A phenylalanine on a strand of the target lay at the heart of the binding site, with a lysine two positions away on either side and a helix bearing acidic and nonpolar side chains nearby. The target was a DUF223 domain-containing protein from malvids, and the binder was a nanobody. All structures and outcomes described here were computed by structure prediction, and no binding was measured.

The target sequence was: MSPEESDKLLESMFGREDWEFERIICNADLDQKGDIIVLVDEVKKYIAPGLKKKEVQDLENGKPIDILLFDEDFKAFYKLKLNFSRPYFLLCDTTLFYDNKKLTVGRRLGFRYEPCFAMLVVKSLN

The starting nanobody, which served as the first reference, was: EVQLVESGGGLVQAGGSLRLSCVASGIIGPMESVAWYRQPPGNERDWVATIFEGFFPYADSVKGRFTVSRDNAKNTLYLQMNSLEPEDTATYYCWDQQRDIWGQGTLVTVSS

Here is the predicted structure of the unmutated complex.
């Protein structure tokens, strides 16, 4: 995919409201060193179908995989890790995202996975 | 200490062009995620464009008229602004999103 095609595809995502799963930020999220919990059912339904075979194997073996996060509100990118940490999945390396987003208890976040970029898109819904 | 300094603002007639620079000092390693924002007089800051690796998304209002680029050897980001309109009048800021550092801004005034 050319750089111009990638930019057009990324820009076509702006303003979409078809969020696949949501997270309401609670005290535990803020206290867990900034990691974001993702439920097993959410990963299985929305993320895993777009993963490469190696990435699925890595997660099953407890090895983190690379995942991008794009904040649609600030048009900002973050390099995160996704890891299985029983009984949940965790998005890790999230400190900059929390700091920039100024996440507080009660913030409602919508997520959508874009497999062509190996990327989660996030937006504040409240 | 890391600092971002914008420059290149000024007064320009509608239809004209300006090139803004954002020079980073004290940064070790590349600026991997940086954005241009602008704040029109009496309004909130609006997103203009982001540079992240191979991604260069632009706000609809500036597509086709503005181009972002960078010179890694100089730790400098550029915003080339063509076909300027009075609505482009604003203070322009660069933001290093990884370090959460903003520059002080450079004023662009587009007269009719």
């Amino acid at each position: 995919m050319s750089p111009e095609e990638s930019d057009k595809l990324l820009e076509s995502m702006f303003g979409r409201e078809d969020w696949e799963f949501e997270r309401i930020i609670c005290n535990a999220d803020l206290d867990q060193k900034g990691d974001i919990i993702v439920l097993v059912d959410e990963v299985k339904k929305y993320i895993a179908p777009g993963l490469k075979k190696k990435e699925v194997q890595d997660l099953e073996n407890g090895k983190p995989i690379d995942i991008l996060l794009f904040d649609e509100d600030f048009k900002a990118f973050y390099k995160l890790k996704l890891n299985f940490s029983r009984p949940y999945f965790l998005l890790c390396d999230t400190t900059l995202f929390y700091d920039n987003k100024k996440l507080t208890v009660g913030r409602r976040l919508g997520f959508r996975y874009e497999p062509c970029f190996a990327m989660l898109v996030v937006k504040s819904l409240n | 200490e890391v600092q971002l300094v914008e420059s290149g603002g000024g007064l320009v007639q509608a239809g004209g062009s300006l090139r803004l620079s954002c020079v980073a000092s004290g940064i070790i390693g590349p600026m991997e995620s940086v954005a241009w924002y602008r704040q029109p007089p009496g309004n909130e800051r609006d997103w203009v464009a982001t540079i992240f690796e191979g991604f260069f998304p632009y706000a609809d209002s500036v597509k086709g008229r503005f181009t972002v680029s960078r010179d890694n050897a100089k730790n400098t980001l550029y915003l080339q602004m063509n076909s300027l309109e009075p609505e482009d009048t604003a203070t322009y800021y660069c933001w290093d999103q990884q370090r959460d550092i903003w520059g002080q801004g450079t004023l662009v005034t587009v007269s009719s």

Residues were numbered sequentially along each chain, without an antibody numbering scheme. The central phenylalanine, target Phe77, was contacted by Thr50, Phe52 and Phe55 of the binder's CDR2, while Pro57 rested against target Leu10, Glu11 and Phe14. CDR3 reached target Phe74, Ala76 and Asn100. Each mutant of the binder was made from, and compared with, the reference, meaning the best design up to that point.

Changing Phe52 to Tyr and Phe55 to Met decreased predicted affinity. Methionine kept the contacts of Phe55 with target Leu10, Phe77 and Phe117. Tyrosine stayed against target Leu68 and Phe77 but lost Lys79, suggesting that the added hydroxyl disturbed the seating of the ring.

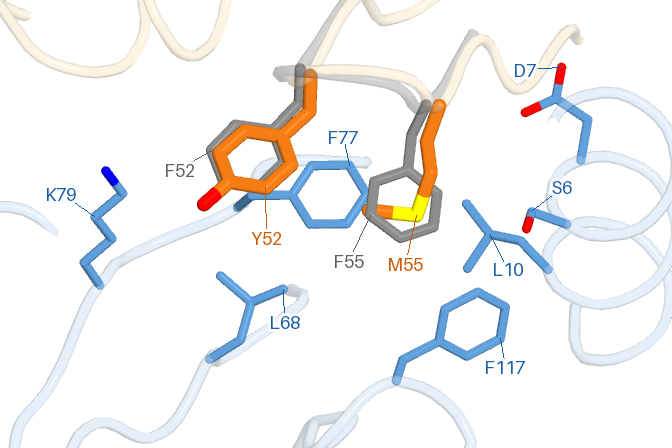
Phe52 to Tyr and Phe55 to Met, with old side chains gray, new ones orange, and target residues including Leu10, Leu68, Phe77 and Lys79 blue. In every panel, a dashed line is a polar contact in that particular model; the text goes by what most predictions agree on, which may be fewer bonds.

With Ser33 changed to Gly and Thr50 to Asn, the mutant was far inferior by the score. Asparagine preserved the hydrogen bond to the backbone of target Lys75 but packed against that lysine instead of Phe77, perhaps for want of threonine's methyl group. The marginal contact of Ser33 with Phe77 also disappeared, as did the salt bridge from binder Glu32 to target Lys79.

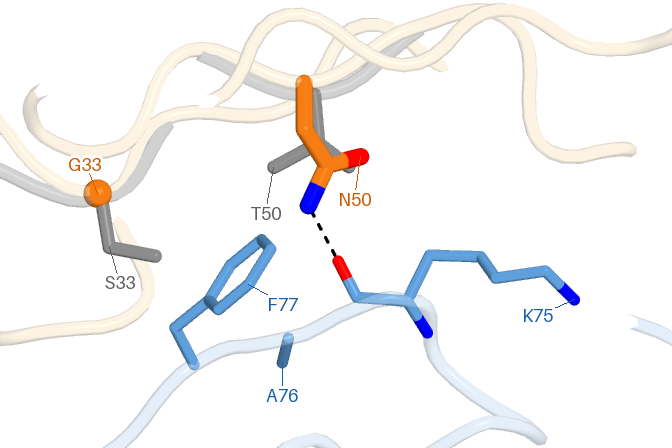
Ser33 to Gly and Thr50 to Asn beside target Lys75, Ala76 and Phe77.

The mutant combining Phe52 to Leu with Phe55 to Gly was predicted to bind much more weakly. It could not be placed reliably on the target. The two rings had covered target Leu10, Leu68, Phe77 and Phe117, so a loss of nonpolar packing was a likely cause.

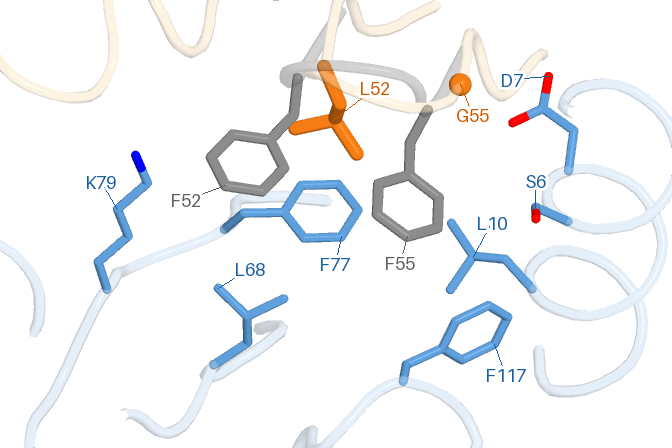
Phe52 to Leu and Phe55 to Gly, overlaid on the reference pose near target Leu10, Leu68 and Phe77.

When Phe52 was changed to His and Phe55 to Asn, predicted affinity fell sharply. The binding geometry became uncertain, but polar side chains would plausibly compensate poorly for the phenyl rings around target Phe77.

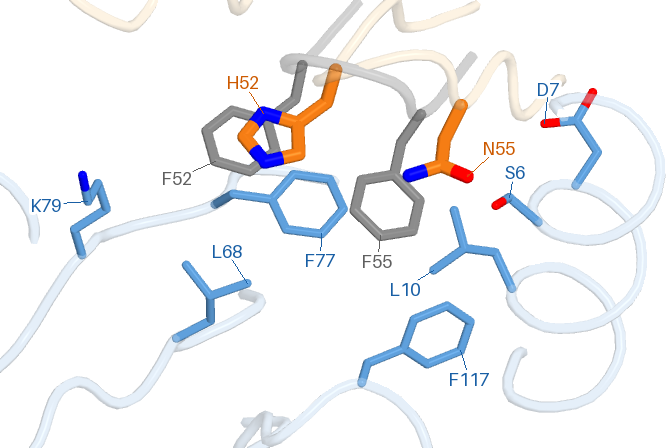
Phe52 to His and Phe55 to Asn with target Leu10, Leu68, Phe77 and Phe117.

Thr50 to Tyr, paired with Glu53 to Ile, gave a mutant that was greatly inferior by the score. No dependable complex emerged. Isoleucine could not reproduce the salt bridge of Glu53 with target Lys79, and tyrosine may have been too large for the space beside target Lys75 and Phe77.

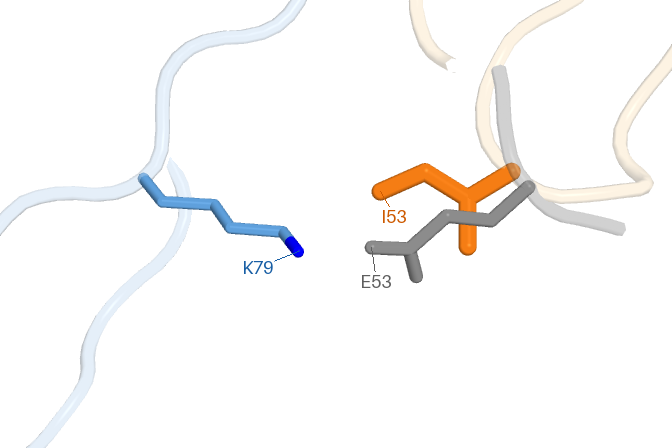
Glu53 to Ile, superimposed on the reference pose beside target Lys79.

Changing Glu53 to Trp and Phe55 to Leu caused a large decrease in predicted affinity. The pose was unresolved, though the changes removed both the negative charge facing target Lys79 and the ring against Leu10, Phe77 and Phe117.

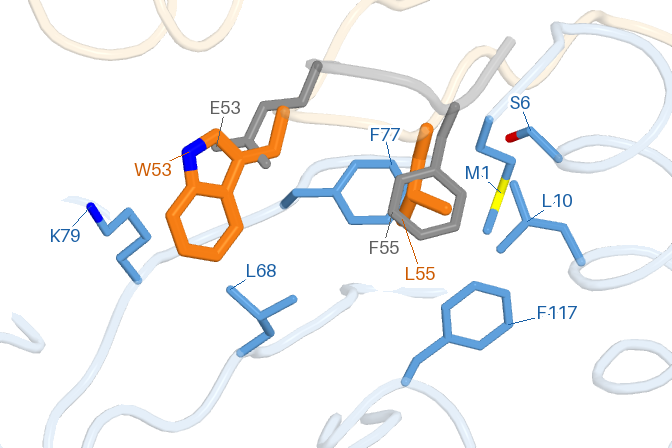
Glu53 to Trp and Phe55 to Leu near target Leu10, Phe77, Lys79 and Phe117.

A mutant carrying Glu53 to Tyr and Gln98 to Trp was predicted to bind far more weakly. Its placement was doubtful. The acidic partner of target Lys79 was again missing, while a bulky indole replaced a glutamine that had only grazed target Leu96. Either could have been responsible.

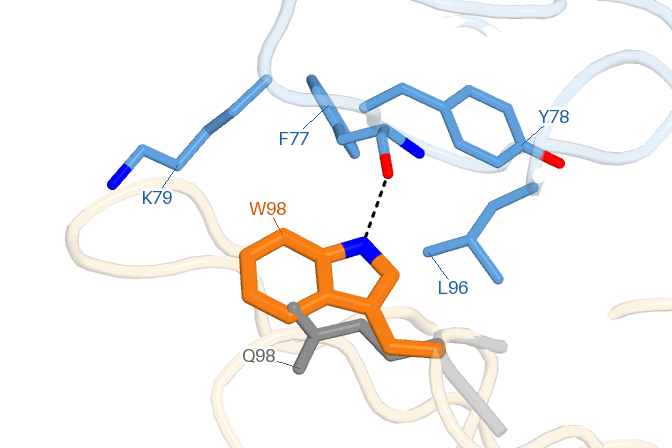
Gln98 to Trp with target Phe77, Tyr78, Lys79 and Leu96.

Phe56 to Thr together with Pro57 to Asn proved far inferior by the score. No convincing pose was obtained. Phe56 had bonded to target Asp7 through its backbone, which threonine could in principle also do, so suspicion fell more on the polar amide introduced where proline had met target Leu10 and Phe14.

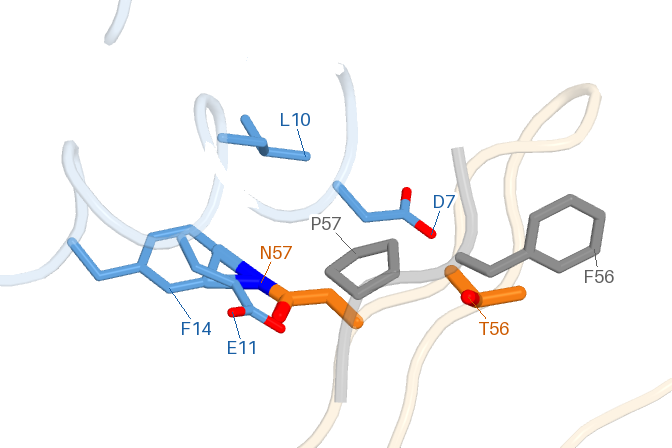
Phe56 to Thr and Pro57 to Asn beside target Asp7, Leu10, Glu11 and Phe14.

After Thr50 was changed to Phe and Phe56 to Ile, predicted affinity dropped steeply. The interface could not be modelled with confidence. Phenylalanine had no hydroxyl to offer the backbone of target Lys75, and its bulk may have crowded the strand.

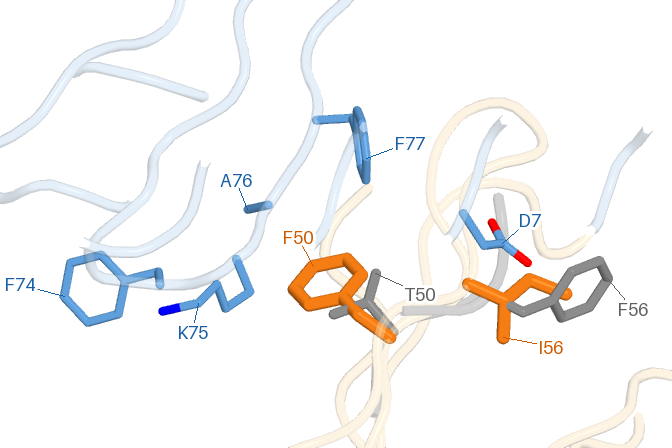
Thr50 to Phe and Phe56 to Ile, laid onto the reference pose near target Asp7, Lys75 and Phe77.

The mutant combining Phe55 to Ile with Pro57 to Leu was predicted to bind more tightly and became the reference. Isoleucine retained target Phe77 but gave up Leu10 and Phe117. Leucine kept proline's contacts with target Leu10 and Glu11, lost Phe14, and added Asp7, Phe70 and Phe77. This nonpolar bridge between helix and strand may have outweighed the losses, which included the salt bridge from binder Glu32 to target Lys79, although neither change was tested alone.

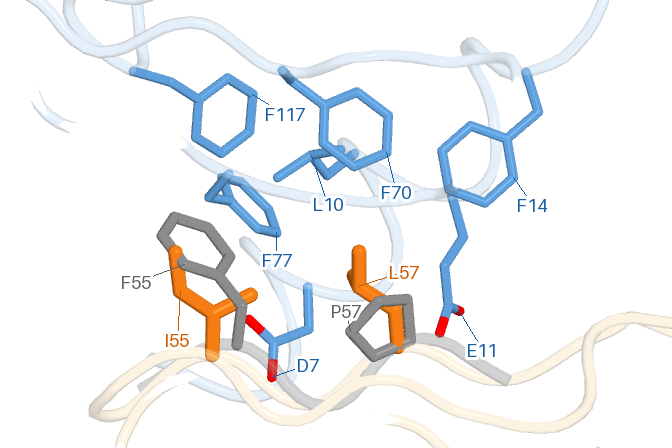
Phe55 to Ile and Pro57 to Leu among target Leu10, Glu11, Phe70 and Phe77.

Changing Leu57 to Tyr and Gln98 to Ile left the mutant far inferior to the new reference by the score. It lacked a trustworthy pose. Since Gln98 had scarcely reached target Leu96, an oversized ring between target Leu10, Phe70 and Phe77 seemed the likelier explanation.

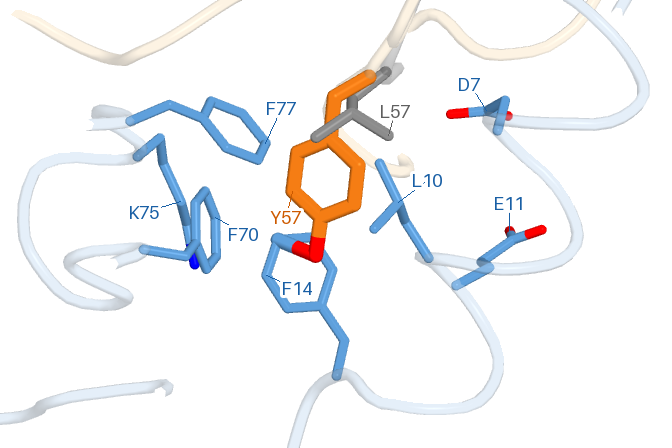
Leu57 to Tyr with target Leu10, Phe14, Phe70 and Phe77.

With Ile55 changed to Val and Leu57 to Asp, predicted affinity decreased greatly. The arrangement of the chains was uncertain. In the reference geometry, aspartate would have brought a negative charge into a nonpolar patch close to target Asp7 and Glu11, and valine would have offered Phe77 less surface.

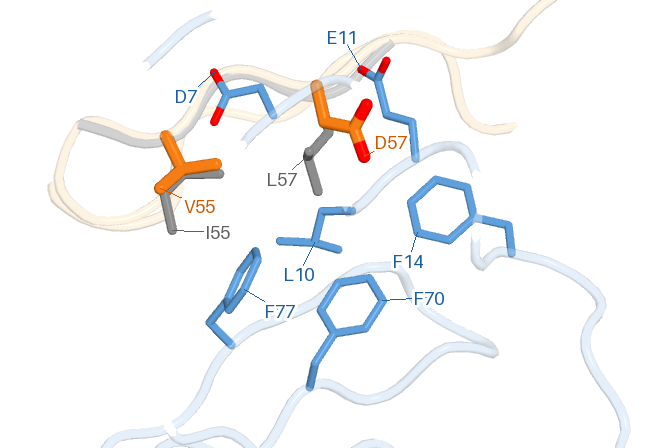
Ile55 to Val and Leu57 to Asp, overlaid on the reference pose near target Asp7, Glu11 and Phe77.

Thr50 to Ser and Leu57 to Ile produced a mutant predicted to bind much more weakly. Serine held the hydrogen bond to the backbone of target Lys75 but lost the packing against Phe77. Isoleucine kept most of leucine's partners, exchanging target Asp7 for Phe14. These modest differences did not readily explain so large an effect.

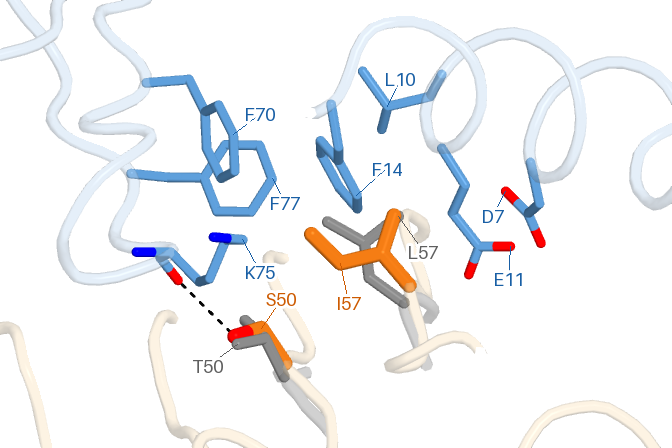
Thr50 to Ser and Leu57 to Ile beside target Phe14, Phe70, Lys75 and Phe77.

The pairing of Thr50 to Gln with Phe52 to Leu was greatly inferior by the score. No reliable binding mode was found. Glutamine may have been too long to bond to target Lys75 as threonine had, and leucine too small to span target Leu68, Phe77 and Lys79.

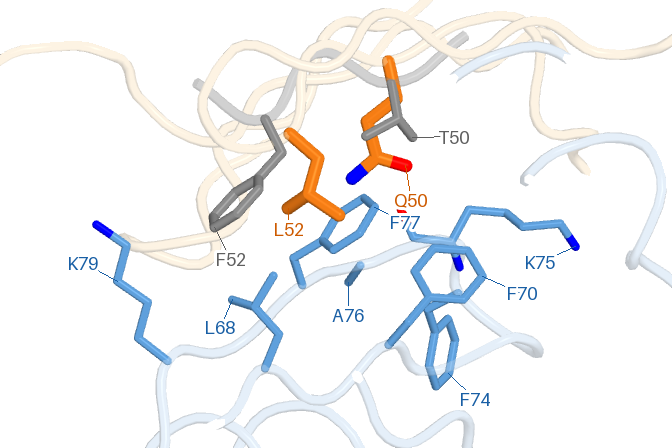
Thr50 to Gln and Phe52 to Leu, superimposed on the reference pose with target Leu68, Lys75, Phe77 and Lys79.

When Phe52 was changed to Tyr and Phe56 to Trp, predicted affinity decreased. Tryptophan preserved the backbone hydrogen bond to target Asp7, and binder Ile55 and Leu57 gained contacts with target Leu10 and Phe14, respectively. Tyrosine again lost target Lys79, which strengthened the inference that position 52 suited an unsubstituted ring.

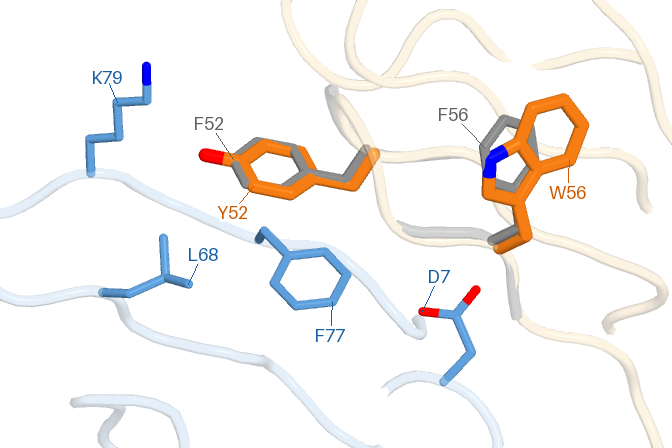
Phe52 to Tyr and Phe56 to Trp near target Asp7, Leu68, Phe77 and Lys79.

A mutant carrying Gly54 to Thr and Asp100 to Asn was superior by the score and was carried forward as the reference. Threonine, like glycine, only brushed target Asp7. Binder Asn100 kept the packing against target Asn100 and added a hydrogen bond to it. An amide able to donate hydrogen bonds, with no charge to repel nearby target Asp99, offered a plausible explanation, but a contribution from Thr54 could not be excluded.

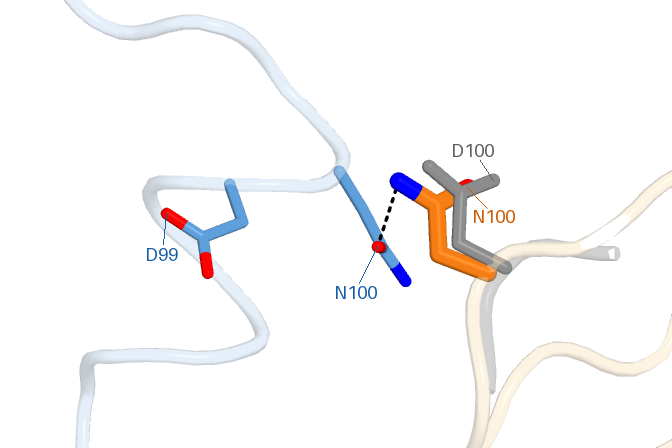
Binder Asp100 to Asn opposite target Asp99 and Asn100.

Changing binder Trp95 to Phe and Asn100 to Tyr sharply decreased predicted affinity. Tryptophan had lain against target Phe74, Ala76 and Asn100, whereas the smaller ring made no persistent contact. Tyrosine packed against target Asn100 and Lys102 but lacked the hydrogen bond, so both changes may have loosened the hold of CDR3.

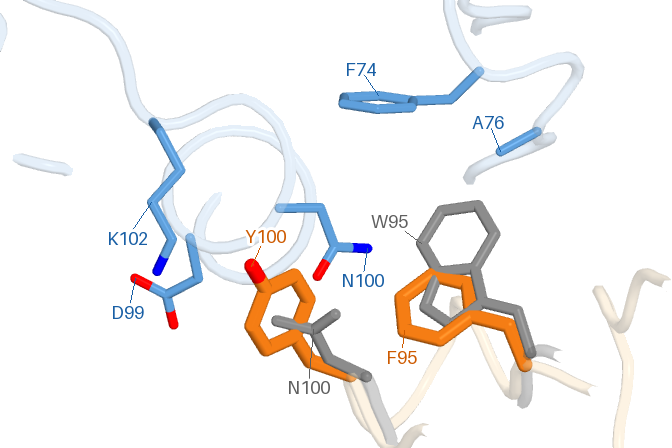
Binder Trp95 to Phe and Asn100 to Tyr with target Phe74, Ala76, Asn100 and Lys102.

With Ile55 changed to Leu and Leu57 to Met, the nanobody was predicted to bind far more weakly. Residue 55 moved from target Phe77 to Leu10, and methionine lost target Glu11 while gaining Phe14 and Lys75. Binder Phe56 gained contacts with target Pro3 and Ser6 and now bonded to the backbone of Asp7. Meanwhile, binder Trp47 lost target Phe14, and the backbone of Tyr58 lost its hydrogen bond to target Glu11. The loop appeared to have shifted along the helix, at a cost that the new contacts did not repay.

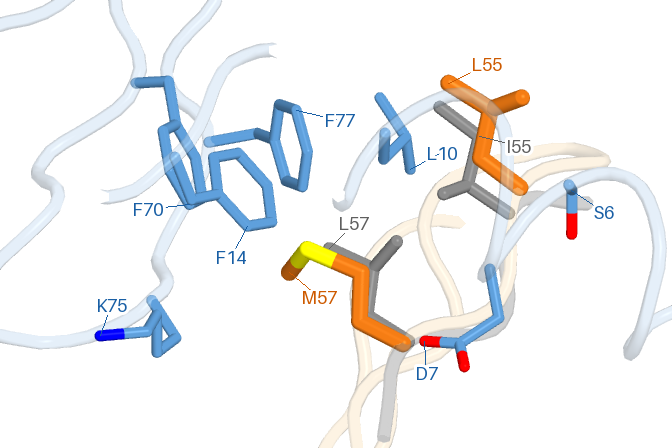
Ile55 to Leu and Leu57 to Met among target Leu10, Phe14, Phe70, Lys75 and Phe77.

Phe56 to Tyr combined with Leu57 to Glu was far inferior by the score. The complex was poorly defined. Like aspartate before it, glutamate would presumably have been costly to bury against target Leu10, Phe70 and Phe77, particularly next to Glu11.

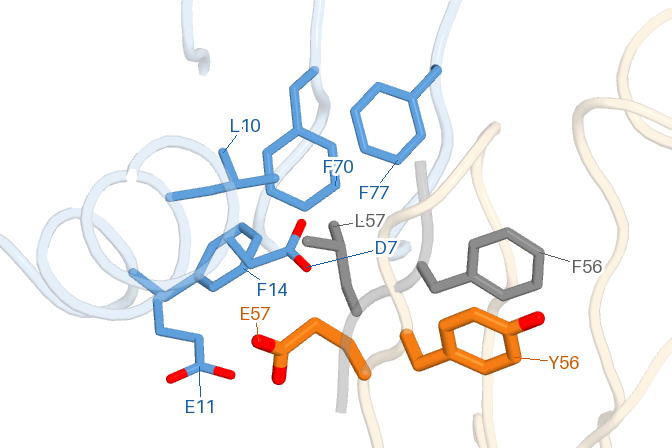
Phe56 to Tyr and Leu57 to Glu beside target Asp7, Leu10, Glu11 and Phe77.

The best design overall carried Gly54 to Thr, Phe55 to Ile, Pro57 to Leu and Asp100 to Asn. It was far superior to the starting nanobody by the score, and its interface was predicted with confidence.

Its sequence was: EVQLVESGGGLVQAGGSLRLSCVASGIIGPMESVAWYRQPPGNERDWVATIFETIFLYADSVKGRFTVSRDNAKNTLYLQMNSLEPEDTATYYCWDQQRNIWGQGTLVTVSS

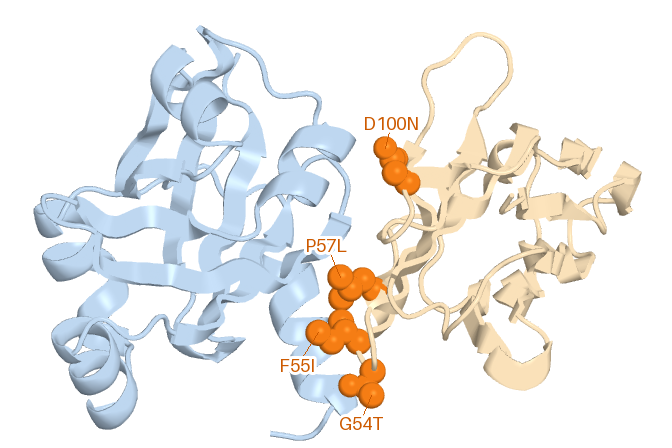
The final complex, with the target pale blue, the binder pale orange, and side chains that differ from the start as orange spheres.

Taken together, the predictions favored a binder that surrounded target Phe77 with closely fitted nonpolar side chains: phenylalanine at position 52, isoleucine at 55, and a leucine at 57 that also reached target Leu10 and Phe70. Shape appeared to matter as well as hydrophobicity, since even mutants with conservative replacements of Ile55 or Leu57 fared much worse. Around this core, the favored residues were a small threonine at 50, bonded to the backbone of target Lys75, and a glutamate at 53, paired with target Lys79. In CDR3 they were a large tryptophan at 95 over target Phe74 and Ala76, and a neutral amide at 100 facing target Asn100. Binder Tyr37, Trp47, Lys63 and Gln97 supplied further contacts but were never varied, and the backbone at 56 and 58 engaged target Asp7 and Glu11.

The predictions disfavored polar, acidic or aromatic residues at 57, glycine or asparagine at 55, smaller or more polar residues at 52, every replacement tried at 50, and loss of the charge at 53. Because every mutant carried two changes, these preferences remained inferences from pairs, best supported where several mutants agreed.